The target is a bacterial DUF3303 domain-containing protein.

Target sequence: MRFHATLTHAPESCPGPRGGPPVTDWPARAAEVGIELISAVQCQMSHSQFFVVETDEYAKLHEFFVPFQGISTAEFTPVRDLMAL

Starting binder sequence: SIKELFEKAYEVAKDEYGISESEFPKDEDLENYSLELDNNTNLFDLFIRIGDFEFIFRFPADDIDTMTITKRYLN

Co-folded model of the target and the binder:
Amino acid sequence: MRFHATLTHAPESCPGPRGGPPVTDWPARAAEVGIELISAVQCQMSHSQFFVVETDEYAKLHEFFVPFQGISTAEFTPVRDLMAL
Amino acid sequence: SIKELFEKAYEVAKDEYGISESEFPKDEDLENYSLELDNNTNLFDLFIRIGDFEFIFRFPADDIDTMTITKRYLN
């Protein structure tokens, strides 16, 4: 199942002053969890990160974002690939 | 699994609100649900639309059996 994921955090929760981003190698993180990562992008001005992932397990959605624990809220919307029509 | 999540949510919706199996969406019904994770609390919210109502199923990421349900009217 494919999900669009939106991560948002408050400006005071940005990791910059606290020693850098929680994840520096997104493909490696996806492989570690066992989730298919299709896209990972960031809008710094809105303090948001956007992902497209493939999994059938809500537990893997939780695990994938563990490095953001205490930092963010993630919203998952089920989606389909319009380019594959 | 997402399928197990929907099975549990249906049981809770049936027990609390008398929702029938035919009214309850499947995990393949992309238009009728979304999922939210709060990384501060480790709580998921599953949002399911049925008719004019939205049902909110809240559960800890590691304990689906403690799922609770609330119902609200959609405009």
């Amino acid at each position: 199942m494919r999900f669009h994921a939106t991560l948002t955090h408050a400006p005071e929760s940005c990791p910059g002053p606290r020693g850098g981003p929680p994840v520096t190698d997104w493909p490696a993180r996806a492989a570690e969890v066992g989730i298919e990562l299709i896209s990972a992008v960031q809008c710094q001005m809105s303090h948001s990160q956007f992902f497209v992932v493939e999994t059938d397990e809500y537990a893997k959605l939780h695990e994938f974002f563990v490095p953001f624990q205490g930092i963010s809220t993630a919203e998952f919307t089920p989606v389909r690939d319009l380019m594959a029509l | 699994s997402i399928k197990e999540l929907f099975e549990k949510a249906y049981e809770v919706a049936k027990d609390e609100y008398g929702i029938s199996e035919s009214e309850f969406p499947k995990d393949e019904d992309l238009e009728n649900y979304s999922l939210e994770l709060d990384n501060n609390t480790n709580l998921f919210d599953l949002f399911i639309r049925i008719g004019d109502f939205e049902f909110i199923f809240r559960f800890p990421a590691d304990d689906i059996d403690t799922m609770t349900i609330t119902k609200r009217y959609l405009n």

All structures and binding outcomes here are computed predictions, not laboratory measurements.

## Step 1

Problem: How does p.Ala61Val + p.Ile64Leu, in a binder loop, compare with the starting template?

Solution: The prediction puts them about level, so the template stays. Binder residue 61 still rests against target His62, and residue 64 against target Tyr58, suggesting that both sites tolerate modest aliphatic changes.

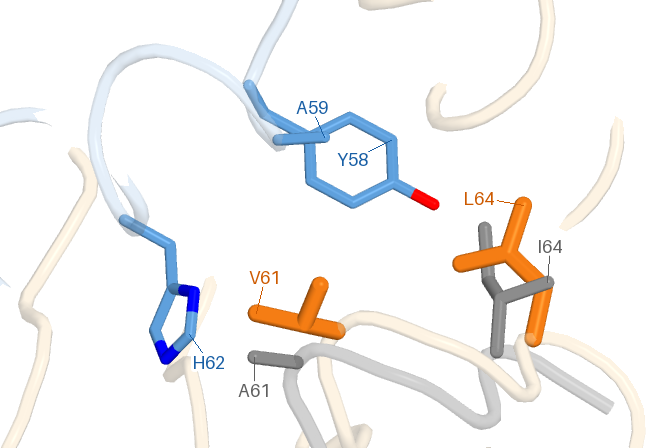
The p.Ala61Val + p.Ile64Leu edits, with old side chains gray, new ones orange, and target Tyr58 and His62 blue. The close-ups each come from a single predicted structure, whose polar contacts are dashed; some don't hold up in repeat predictions, and the text doesn't count them.

## Step 2

Problem: What does p.Leu35Thr + p.Asp38Met do in the binder's first strand?

Solution: It comes out behind in the prediction. Thr35 keeps the backbone pairing with target Phe76 but trades leucine's packing for another hydrogen bond, probably a poor exchange beside an aromatic ring. Met38 finds no steady partner, where aspartate only grazes the target.

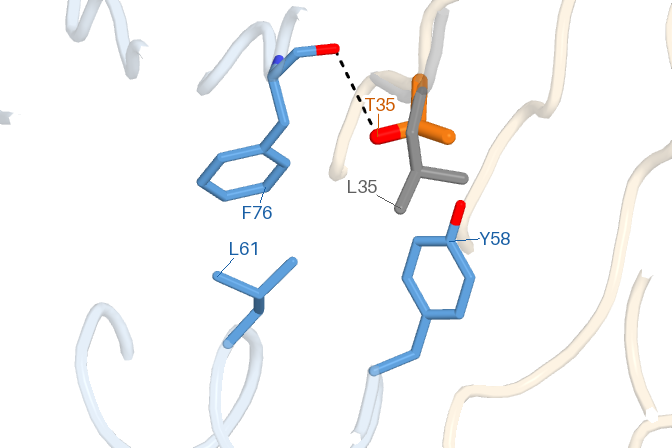
The p.Leu35Thr edit beside target Tyr58, Leu61 and Phe76.

## Step 3

Problem: How does p.Leu35Phe + p.Phe59Ile fare in the first and third strands?

Solution: It falls far behind, and the prediction cannot place the binder reliably. In the template, Leu35 meets target Phe76 and Phe59 meets target Tyr58. Both replacements are hydrophobic, so shape probably matters at one or both sites.

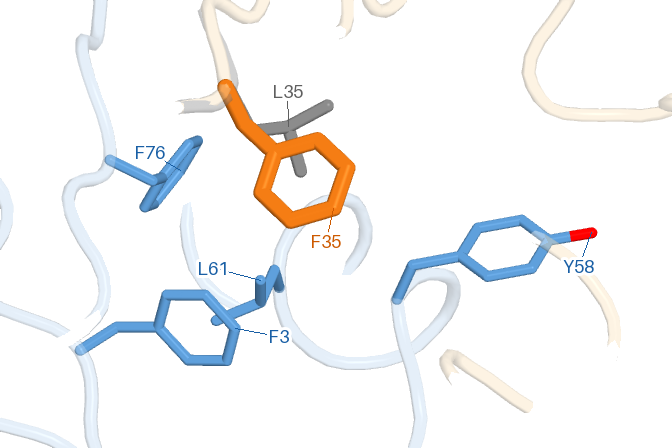
The p.Leu35Phe edit among target Phe3, Tyr58, Leu61 and Phe76.

## Step 4

Problem: What follows from p.Leu5Lys + p.Asn40Leu, in the first helix and a loop?

Solution: The pair lands far behind, with no dependable predicted binding geometry. Lys5 puts a charge where leucine lies against target Tyr58, while Leu40 removes a polar group beside target Gly70. Either could be responsible.

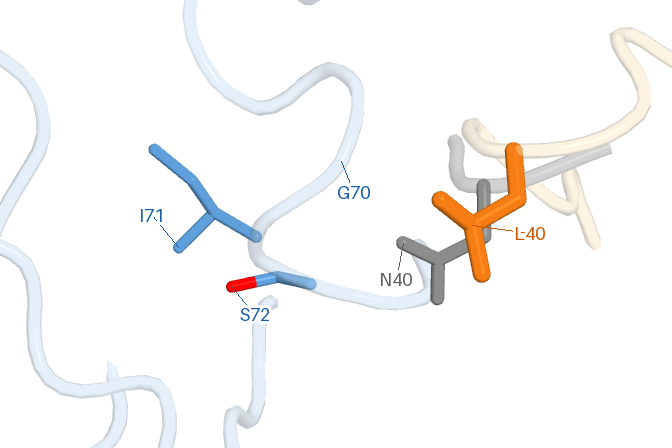
The p.Asn40Leu edit near target Gly70, Ile71 and Ser72.

## Step 5

Problem: Where does p.Leu37Lys + p.Ala61Ser, in the first strand and a loop, leave the binder?

Solution: It ends up behind in the prediction. Both positions still touch target His62, but binder Asn39 loses its hydrogen bonds to target Ser72, and Asn40 leaves target Gly70. The added polarity may unsettle the loop after the strand.

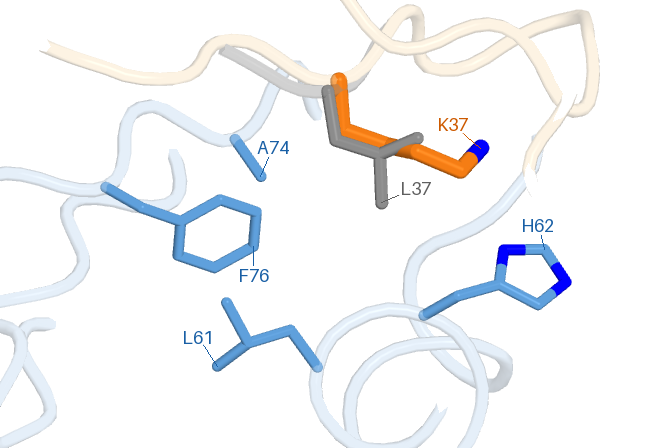
The p.Leu37Lys edit with target His62, Ala74 and Phe76.

## Step 6

Problem: What happens with p.Phe44Val + p.Phe59Val in the second and third strands?

Solution: The prediction puts it far behind, with an uncertain binding arrangement. Both template rings contact target Tyr58, and Phe44 also reaches target His62. Valines are probably too short to fill that space, and may also weaken the binder's core.

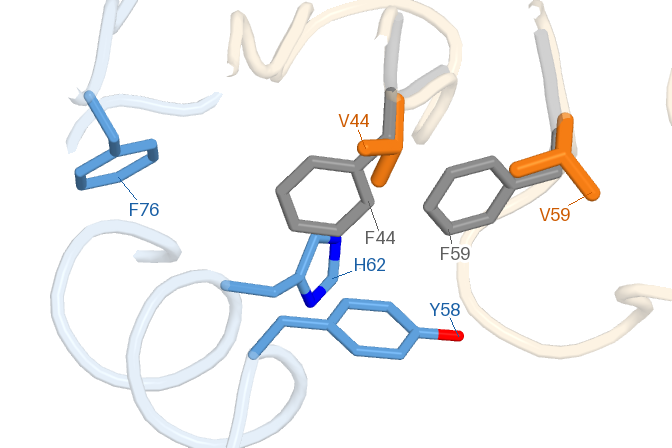
The p.Phe44Val + p.Phe59Val edits facing target Tyr58, His62 and Phe76.

## Step 7

Problem: How do the loop edits p.Glu31Asp + p.Asn39Leu fare?

Solution: They come out ahead in the prediction and enter the template. Binder Asn39 lies against target Phe68 and Gln69, whereas leucine meets Phe65, Phe68 and Ser72, keeping the backbone bonds to Gly70 and Ser72. A nonpolar side chain beside two aromatic rings plausibly explains the gain. Binder residue 31 has no steady contact either way, though its effect is not isolated.

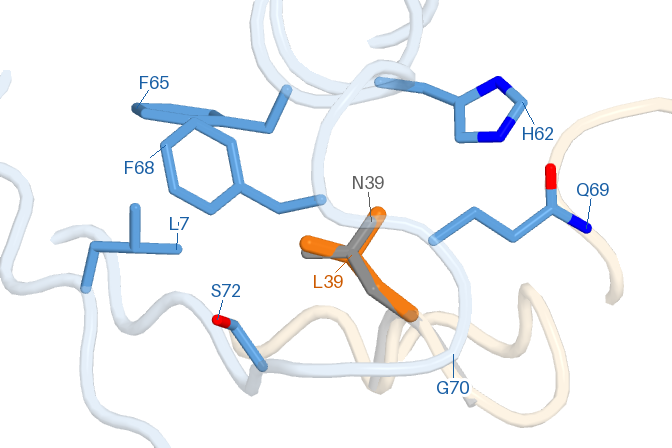
The p.Asn39Leu edit among target Phe65, Phe68, Gln69 and Ser72.

## Step 8

Problem: What does p.Tyr33Trp + p.Glu36Lys do along the first strand?

Solution: This design moves ahead in the prediction and becomes the template. Binder Tyr33 touches only target Pro78, while the broader tryptophan also covers Met1 and Phe3. Binder Lys36 stays against target Thr73 and removes a negative charge near target Glu75, without forming a salt bridge. Wider packing and reduced repulsion may both contribute.

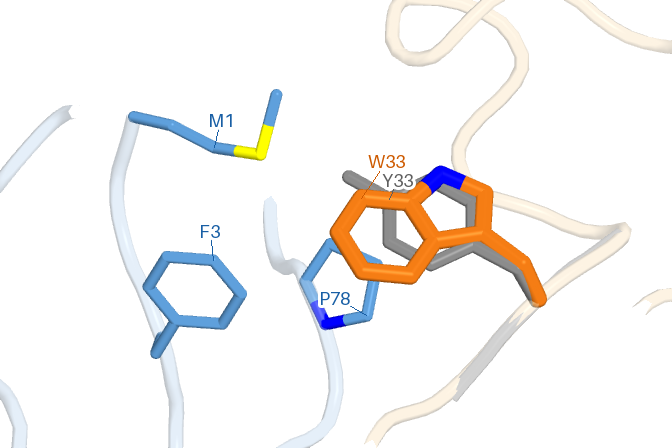
The p.Tyr33Trp edit beside target Met1, Phe3 and Pro78.

## Step 9

Problem: How does p.Leu39Arg + p.Phe44Trp, in a loop and the second strand, compare?

Solution: It comes out behind the template in the prediction. Arg39 hydrogen-bonds to the target backbone at Val66, Phe68 and Ile71 but gives up leucine's packing against Phe65 and Phe68. Binder Trp44 keeps the old partners and adds target Phe76. The new contacts may not repay the lost hydrophobic fit, or tryptophan may crowd its site.

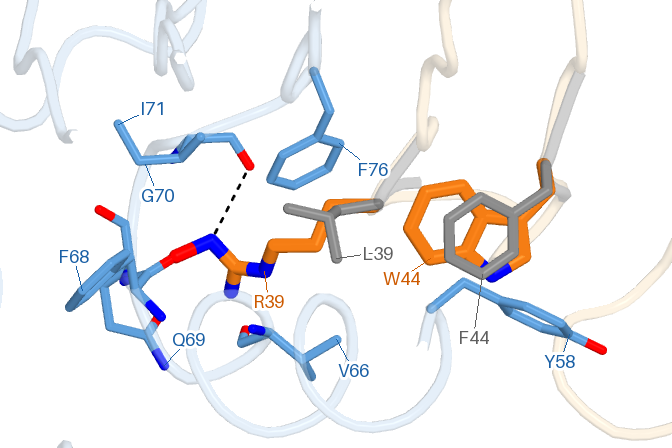
The p.Leu39Arg + p.Phe44Trp edits with target Val66, Phe68, Ile71 and Phe76.

## Step 10

Problem: What comes of p.Asp27Pro + p.Asn40Arg, both in loops?

Solution: The prediction places the pair ahead, and both edits join the template. Arg40 keeps the contact with target Gly70 and adds a salt bridge to target Glu12. Pro27 only brushes target Met1, which aspartate rests against. The charge pair is the likelier explanation, although proline could help by stiffening its loop.

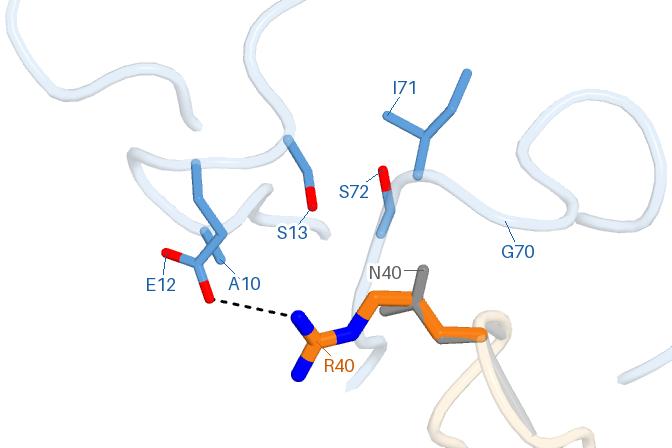
The p.Asn40Arg edit near target Glu12 and Gly70.

## Step 11

Problem: What is the effect of p.Asp38Pro + p.Ile64Glu, in the first strand and a loop?

Solution: The design drops far behind in the prediction. Glu64 adds a hydrogen bond to target Tyr58 but brings charge to a formerly hydrophobic contact. Pro38, like aspartate, hardly meets the target, yet neighbouring Leu39 loses target Phe65 and Phe68, so proline may distort the strand's end.

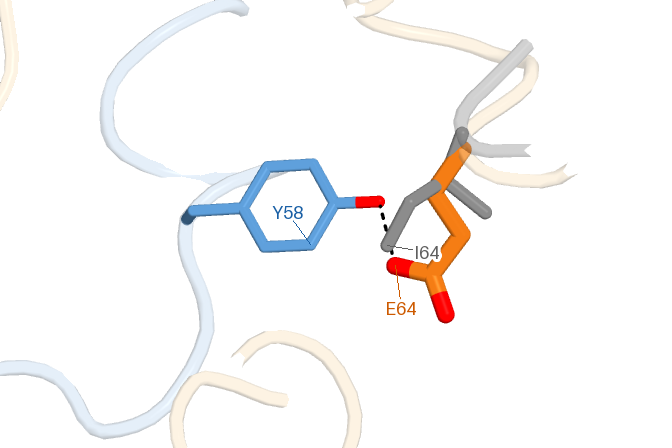
The p.Ile64Glu edit beside target Tyr58.

## Step 12

Problem: How does the binder respond to p.Ile2Tyr + p.Leu30Tyr, in the first helix and a loop?

Solution: It comes out far behind in the prediction. Both tyrosines touch additional target residues, including Met1. However, binder residue 2 loses its backbone bond to target Asp56, and Ile64 leaves target Tyr58. The bulkier rings may shift the binder out of its seat.

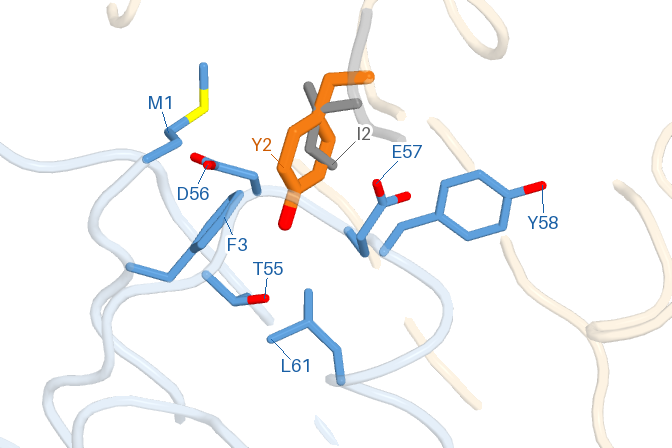
The p.Ile2Tyr edit among target Met1, Phe3, Asp56 and Tyr58.

## Step 13

Problem: What does p.Lys36His + p.Phe44Gln do in the first two strands?

Solution: In the prediction, it finishes far behind. His36 preserves the contact with target Thr73, but Gln44 scarcely reaches target Tyr58 and His62. Losing phenylalanine's broad nonpolar face is the more likely cause.

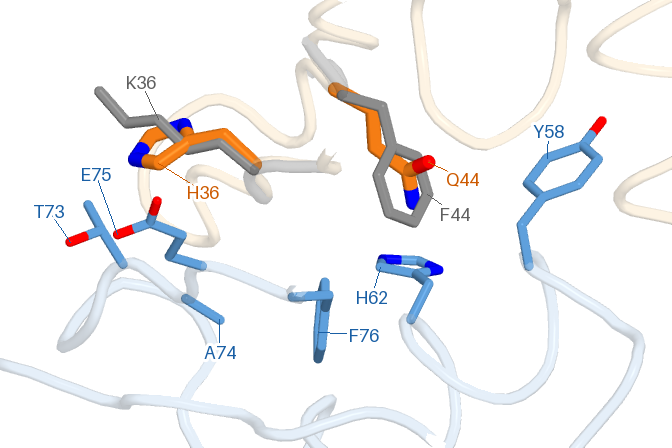
The p.Lys36His + p.Phe44Gln edits with target Tyr58, His62, Thr73 and Glu75.

## Step 14

Problem: Where does p.Trp33Gly + p.Arg40Asn, in the first strand and the following loop, place the design?

Solution: It sits far behind in the prediction. Gly33 loses target Met1 and Phe3 and only skims Pro78, while binder Asn40 gives up the salt bridge to target Glu12. Both ends of the strand lose contacts together, so their costs cannot be separated.

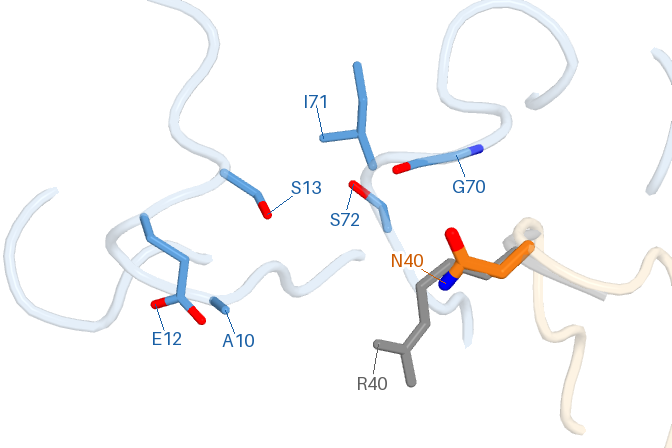
The p.Arg40Asn edit near target Glu12 and Gly70.

## Step 15

Problem: How does p.Leu35Ala + p.Phe44Ile fare in the first two strands?

Solution: The prediction leaves it far behind. Ala35 still touches target Phe76, though with a much smaller side chain, and Ile44 keeps target Tyr58 but loses His62. Together they probably underfill this hydrophobic patch.

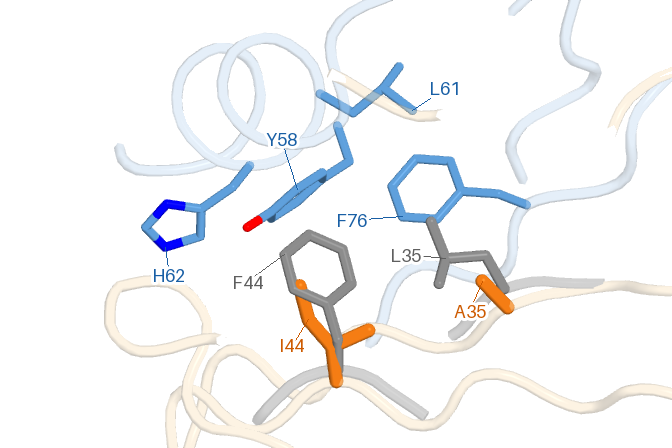
The p.Leu35Ala + p.Phe44Ile edits facing target Tyr58, His62 and Phe76.

## Step 16

Problem: What follows from p.Leu37Val + p.Phe59Pro in the first and third strands?

Solution: The pair comes out far behind, without a trustworthy predicted complex. Val37 shortens a side chain that meets target His62 in the template. Pro59 removes a ring from beside target Tyr58 and lacks the backbone hydrogen used in strand pairing, so the fold itself may suffer.

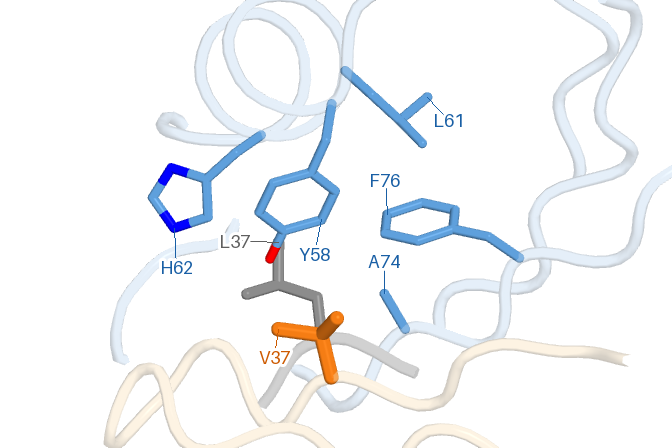
The p.Leu37Val edit with target His62, Ala74 and Phe76.

## Step 17

Problem: What happens with p.Leu37Lys + p.Arg40Asn, in the first strand and the following loop?

Solution: This variant falls far behind in the prediction. Lys37 keeps leucine's contacts and adds target Phe76, but probably pays for burying a charge. Asn40 gains a hydrogen bond to target Gly70 and loses the Glu12 salt bridge. Each edit also appears in an earlier losing pair, though neither is tested alone.

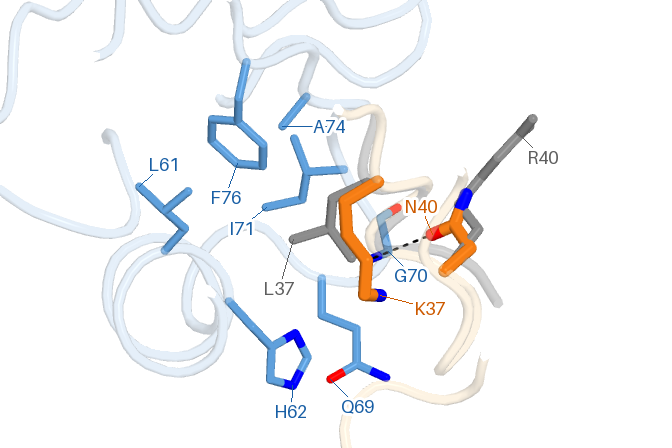
The p.Leu37Lys + p.Arg40Asn edits with target His62, Gly70 and Phe76.

## Step 18

Problem: How does p.Leu30Phe + p.Leu35Glu, in a loop and the first strand, compare?

Solution: The prediction ranks it far behind the template. Both positions keep their partners and Phe30 adds target Met1, so the contacts do not explain the result. One possibility is the cost of stripping water from Glu35 beside target Phe76.

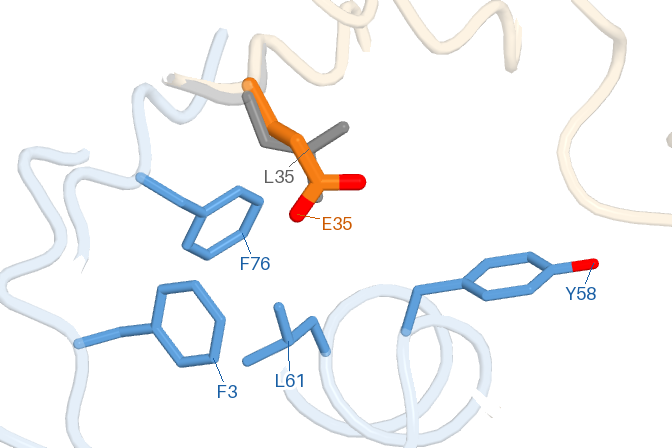
The p.Leu35Glu edit among target Phe3, Tyr58, Leu61 and Phe76.

## Step 19

Problem: What does p.Leu35Thr + p.Leu39Asn do in the first strand and the following loop?

Solution: It comes out far behind in the prediction. Thr35 still contacts target Phe76, while Asn39 loses target Phe65 and the hydrogen bond to Gln69. The backbone pairing survives, suggesting that these aromatic surroundings also call for nonpolar side chains.

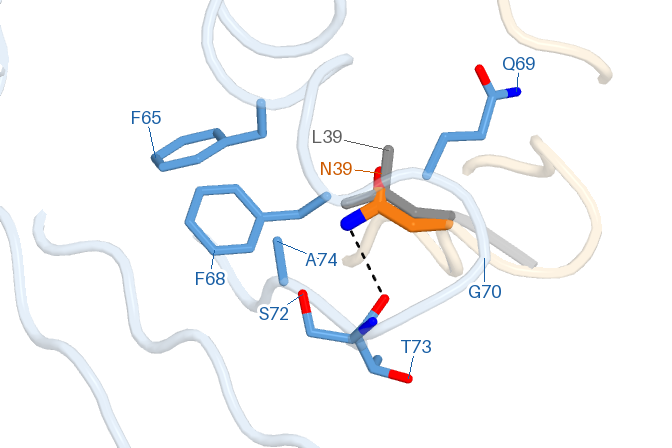
The p.Leu39Asn edit beside target Phe65, Phe68 and Gln69.

## The resulting design

The template from step 10 is the best overall, far ahead of the start in the prediction and with a confidently modelled interface. It carries p.Asp27Pro + p.Glu31Asp + p.Tyr33Trp + p.Glu36Lys + p.Asn39Leu + p.Asn40Arg.

Final binder sequence: SIKELFEKAYEVAKDEYGISESEFPKPEDLDNWSLKLDLRTNLFDLFIRIGDFEFIFRFPADDIDTMTITKRYLN

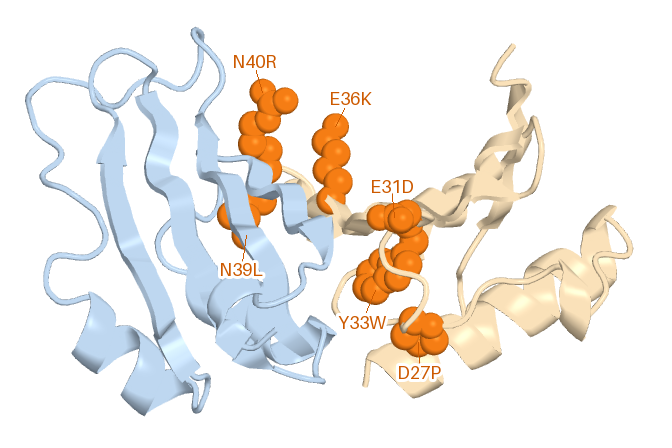
The whole final complex, with the target pale blue, the binder pale orange and side chains that differ from the start as orange spheres.

## What this target wants

The predictions favor a binder whose backbone pairs with target Phe76, Ala74, Ser72 and Gly70, here through Leu35, Leu37 and Leu39. These leucines also supply nonpolar packing: Leu35 against target Phe76, Leu37 against target His62, and Leu39 against target Phe65 and Phe68. Binder Phe44 and Phe59, joined by the aliphatic Ile2, Leu5 and Ile64, surround target Tyr58.

At the edges, the favored design has a broad ring at binder position 33 over target Met1, Phe3 and Pro78, no negative charge at position 36 near target Glu75, and arginine at position 40 reaching target Glu12. Because the edits come in pairs, each individual preference is an inference.

The predictions argue against polar or charged residues at the hydrophobic positions, resizing binder Leu35, Phe44 or Phe59, adding bulk at positions 2 and 30, and placing proline in strands. Extra contacts alone do not ensure better predicted binding, especially when they displace existing packing or backbone hydrogen bonds.